Mutations in a minibinder against CheD

The target was the probable chemoreceptor glutamine deamidase CheD from Magnetococcales.

Target sequence: MEYVWLDPGELYIGAGAEVHTVLGSCVSVIFYHPRSRLGAMCHGKRATRNCAHPASGIKICRDMGDYVSCVMPFLLASFTARGIARQELEVKLFGGAMMFGSASPALDLPGFTVGKRNVDTAMSFVRANHLHLTASDVGGPWARQLIFTTATGEIRLRRIRASEQELSNLDAGQGAGGRNHAF

Starting binder: MDDDLVKFVKKLFAMADEVLSHARKERKGNPVKFDAFIRSDDDDPFRIEFEPSDPNLKIRFMR

Nothing here was measured experimentally; all structures and effects on binding are computational predictions.

1. The first variant combined F13A, F46L, N56S and K58R. Binder F13 had rested on target S78 and R82, F46 on target I60, C61 and R62, and N56 on target G14, while K58 paired with target E2 and lay against target Y12. Predicted affinity decreased, and the start remained the running best. The complex could not be modelled reliably; shrinking both phenylalanines may have cost packing.

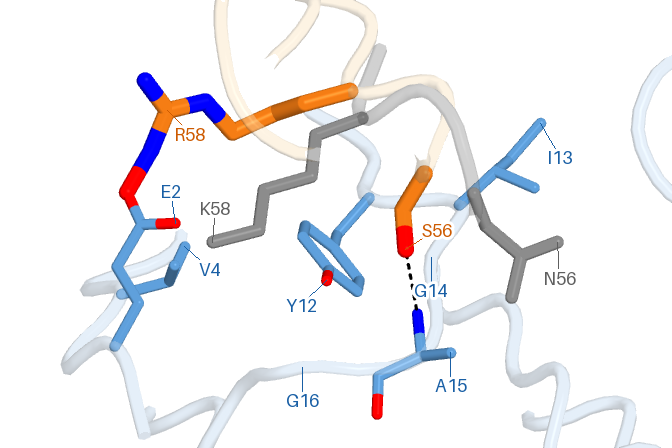
K58R and N56S near target E2, Y12 and G14, with old side chains in gray, new ones in orange and target residues in blue. Each close-up shows one of several predicted models, with close polar atoms joined by dashes; the text counts only contacts that most of the models share.

2. Next came L5M, L12I, I59V and R60E. L5 had sat among target I58, P73, F74 and A77, and L12 against target F74. I59 made a backbone hydrogen bond to target I13, and R60 grazed target V4, W5, E10 and L11. The set was predicted to impair binding. Its placement was uncertain, though a glutamate near target E10 could have been repelled.

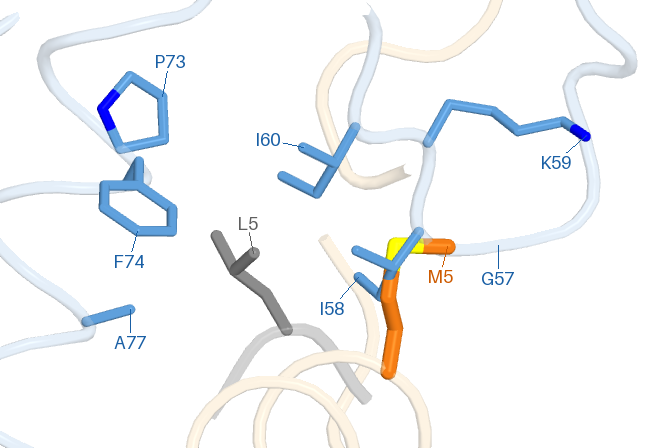
L5M laid onto the earlier design's pose, beside target I58, P73, F74 and A77.

3. L5Y, S53D, K58I and R63A were tried together. L5 and K58 had the contacts just described, and S53 had no steady partner. Binder R63 formed salt bridges with target D63 and D66 but also lay near the positive target K45. Predicted binding was essentially unchanged, and the start was kept. Without a dependable pose, this was weak evidence that any of these side chains was dispensable.

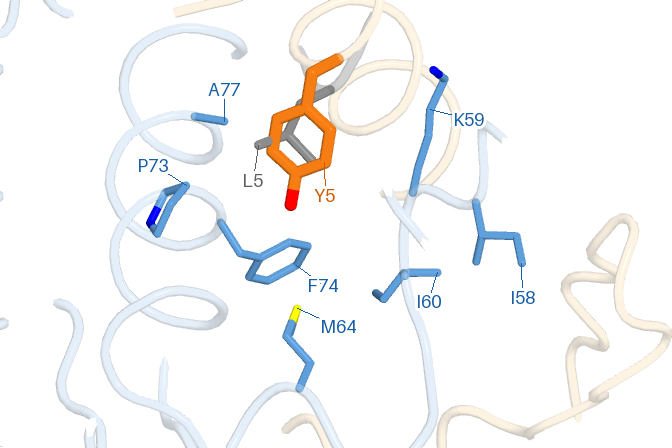
L5Y with target I58, I60, P73, F74 and A77.

4. D4M and R60I replaced two charged residues with hydrophobic ones. D4 had leaned on target I58, and R60 had only brushed the target strand around E10. The variant underperformed in silico. No clear binding mode emerged, so the cause remained open.

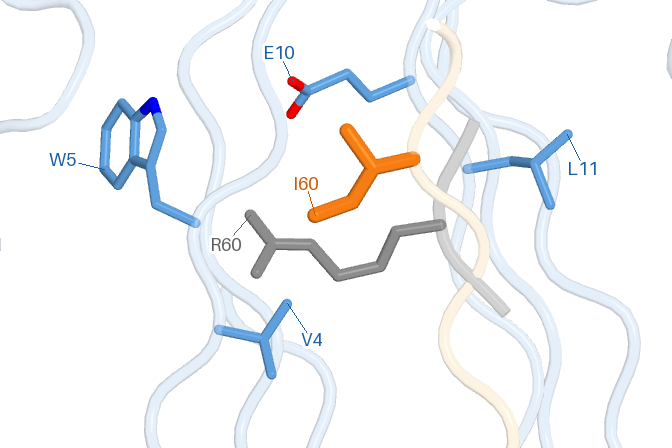
R60I laid onto the earlier design's pose, near target V4, W5, E10 and L11.

5. M1I changed the binder's first residue, which lay against L76 and A77 on a target helix. Predicted affinity increased, and this became the running best. Isoleucine kept both contacts, and its stiffer, branched side chain may have suited that nonpolar patch. Farther away, binder N56 gained a hydrogen bond to target E2, R60 settled against target E10, and E51 no longer sat near the like charge of target E2.

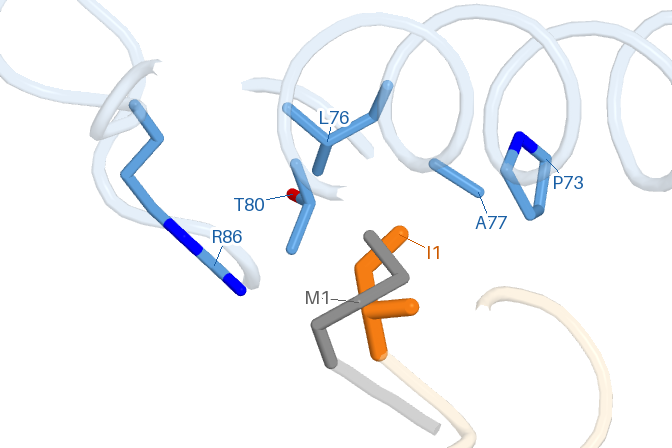
M1I beside target P73, L76, A77 and T80.

6. On that background, D4E was paired with F61Y. D4 had touched target I58, and F61 had nestled among target L11, R62, M64 and F74. The pair was less likely to bind, by the model. The pose was unresolved, but a tyrosine hydroxyl might have been hard to accommodate in that largely hydrophobic site.

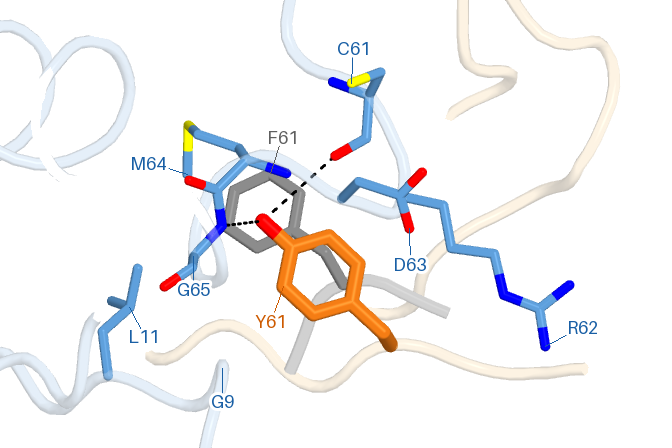
F61Y with target L11, R62, D63 and M64.

7. This variant carried D42G, D43E, N56Y and F61H. Both aspartates had only skimmed target H53, and F61 occupied its hydrophobic site. N56 hydrogen-bonded to target E2 and Y12 and to the backbone of target A15 and G16. The result was a predicted loss, with no trustworthy pose. Tyrosine probably could not reproduce the asparagine's bonds, and histidine would have made position 61 more polar.

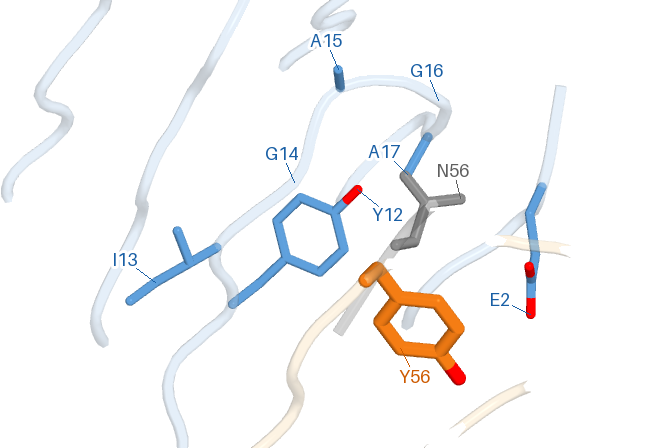
N56Y among target E2, Y12, A15 and G16.

8. P45I, F46H, E51T and P55K came as a set. P45 and E51 had no steady target contacts, F46 covered target I60, C61 and R62, and P55 just reached target G14. Predicted affinity rose sharply, and all four were carried forward. H46 still lay against target I60 and C61 and added a hydrogen bond to the I60 backbone. K55 made a main-chain hydrogen bond with target A15 and packed against target G16, while I45 and T51 had no steady partners. Replacing prolines frees backbone amides and may have eased strand pairing, but no single mutation could be credited.

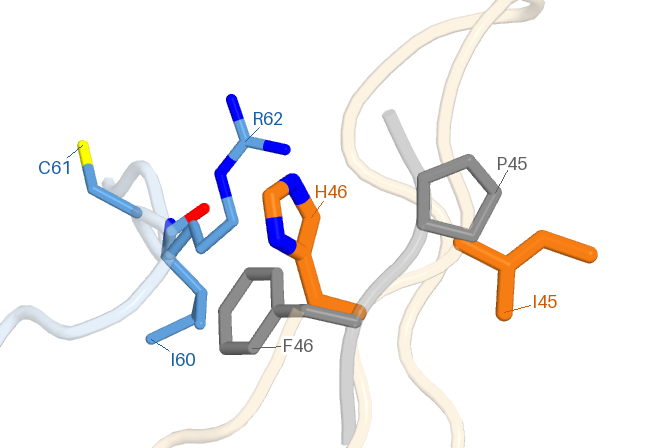
F46H and P45I next to target I60, C61 and R62.

9. K55V altered only the lysine that bonded to target A15 and lay along target G16. It was predicted to weaken binding and was dropped. Valine retained the backbone bond but lost the G16 contact, suggesting that the lysine's long side chain contributed packing of its own.

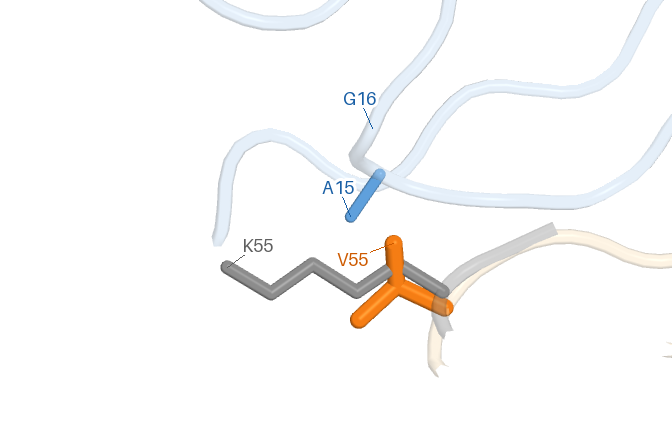
K55V beside target A15 and G16.

10. I1T, F13L, N56E and R63N were introduced together. I1 had contacted target P73, L76 and A77, and F13 target I13, S78 and R82. N56 bonded to target E2, Y12 and G16, while R63 scarcely met target R62. Predicted affinity fell steeply, and the binder could not be placed with confidence. Reduced hydrophobic packing and a new negative charge facing target E2 were both plausible causes.

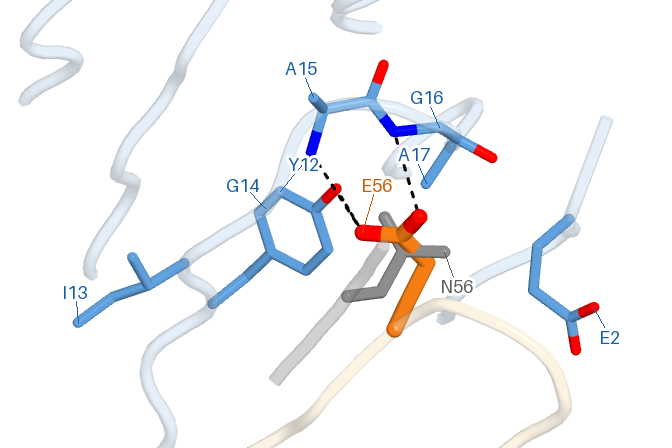
N56E with target E2, Y12, A15 and G16.

11. D4S shortened a residue that hardly reached target G57. The model predicted no appreciable change, so the running best stood. Serine merely brushed target I58, and small contacts came and went elsewhere. Position 4 appeared peripheral to the interface.

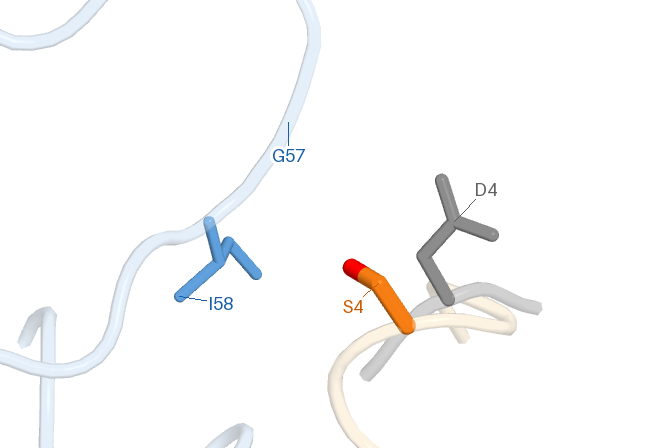
D4S near target G57 and I58.

12. F61R and M62W changed adjacent residues. F61 had packed against target L11, I60, M64 and F74, whereas M62 made only glancing contact with target R62 and D63. The variant underperformed badly in silico. W62 lay against both of those target residues, but R61 found no steady partner. Vacating the hydrophobic site probably cost more than the tryptophan could repay.

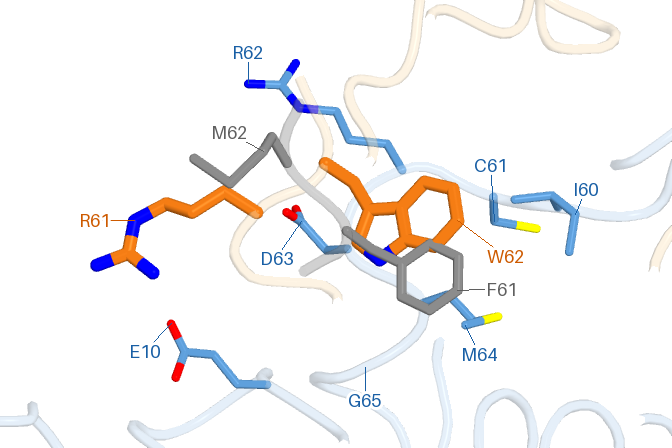
F61R and M62W near target I60, R62, D63 and M64, with the old binder laid onto the new pose.

13. H22E accompanied S40A. H22 had no steady contact with the target, and S40 lightly touched target I60. The pair was predicted to improve binding and became the running best. A40 now packed against target I60, a natural partner for a methyl group, while E22 still made no steady contact. The alanine offered the more direct explanation, although an indirect effect of E22 could not be excluded.

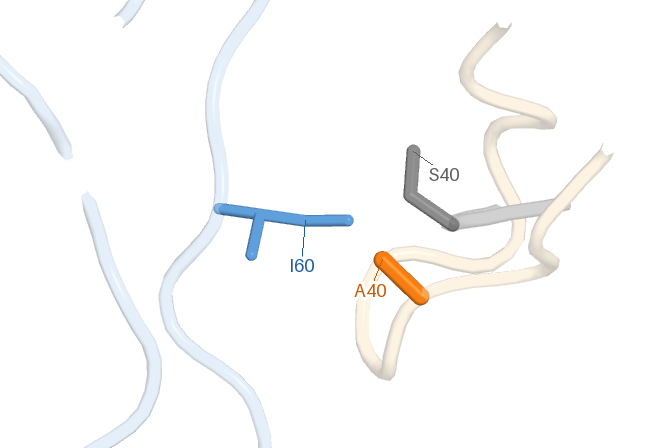
S40A beside target I60.

14. I1F, D41Q, N56F and R60N followed. I1 had rested on target L76 and A77, and D41 on target G57 and I58. N56 held its hydrogen bonds to target E2, Y12 and G16, and R60 by now had a salt bridge to target E10 and a bond to the backbone of target P8. A large predicted loss resulted. F1 additionally reached target P73 and R86, and Q41 shifted to target H53 and K59. F56 packed around target Y12 without hydrogen bonds, and N60 touched target E10 without the charge pair. The added packing apparently did not make up for the lost polar interactions.

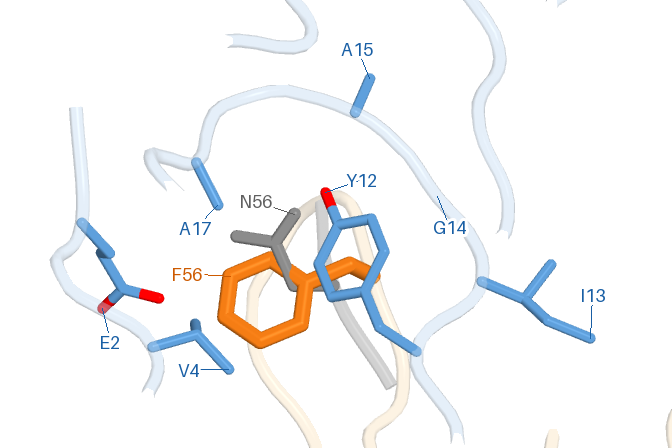
N56F among target E2, V4, Y12, G14 and A17.

15. D4S returned alongside I59V. D4 had grazed target G57, and I59 paired through its backbone with target L11. Predicted affinity decreased. S4 stayed marginal, and V59 kept the backbone bond and packed against target L11, while binder I38 lost touch with target I60. Since D4S alone had been neutral on an earlier background, I59V was the likelier cause, though the contacts did not clearly show why.

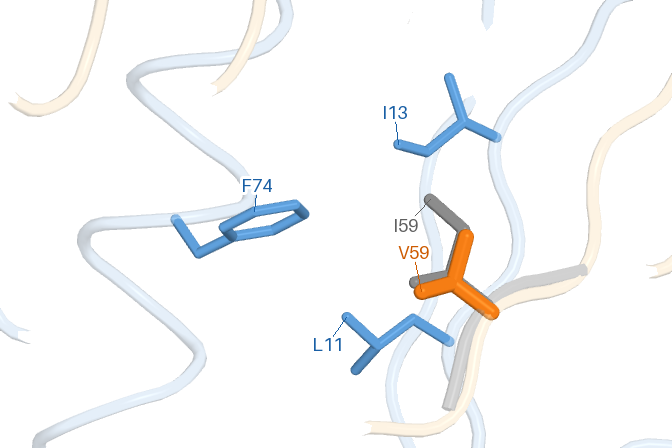
I59V with target L11, I13 and F74.

16. V6K, D44K, L57Y and F61W were combined. V6 had lain across target A77, T80 and A81, and D44 just reached target R62. L57 packed and backbone-paired with target I13, and F61 sat against target L11, M64 and F74 with a backbone bond to target D63. This variant was much less likely to bind, by the model. K6 retained only target A81, K44 remained near the positive target R62, and Y57 kept the leucine's contacts. W61 stayed in the site, but both it and M62 lost their backbone bonds to target D63. The bulkier ring may have displaced the strand's end while K6 thinned the helix packing.

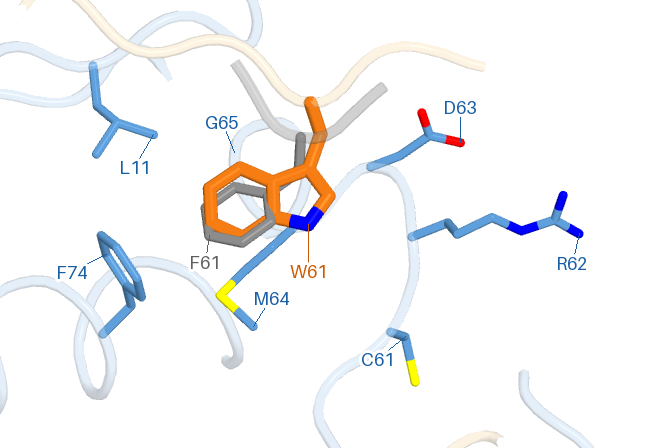
F61W among target L11, D63, M64 and F74.

The best design overall was variant 13, carrying M1I, H22E, S40A, P45I, F46H, E51T and P55K. It far outperformed the start in silico, and its interface was modelled with confidence.

Final binder: IDDDLVKFVKKLFAMADEVLSEARKERKGNPVKFDAFIRADDDDIHRIEFTPSDKNLKIRFMR

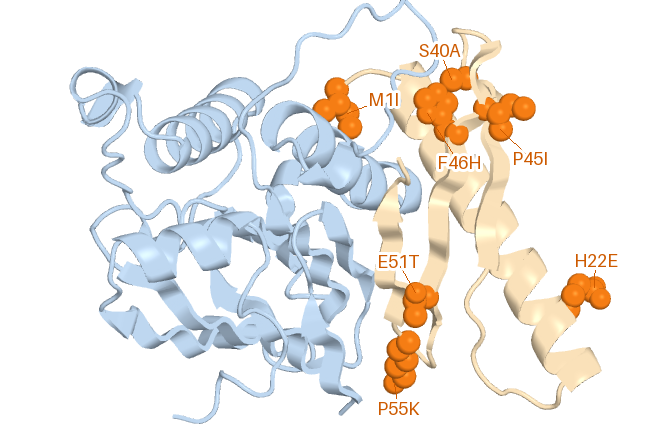
The whole final complex, with the target in pale blue, the binder in pale orange and side chains that differ from the start as orange spheres.

The predictions favored hydrophobic side chains against the target helix from P73 to R82, supplied by binder I1, L5, V6, V9, L12 and F13. Target I60 was covered by binder F8, I38, a small nonpolar A40 and H46, which could both pack and hydrogen-bond. Binder residues 55 to 62 supplied backbone pairing with target A15, I13, L11 and D63. Along that stretch, the model favored lysine over proline or valine at 55, asparagine at 56 for target E2, Y12 and G16, isoleucine at 59, and phenylalanine at 61 against target L11, M64 and F74. Positive K58 and R60 complemented target E10, as binder R63 did target D63, while position 4 tolerated serine.

The predictions argued against replacing N56, removing the charge at 60, putting lysine at 6, or making position 61 polar, charged or bulkier. Those changes were all tested alongside others, so the individual warnings remain inferences.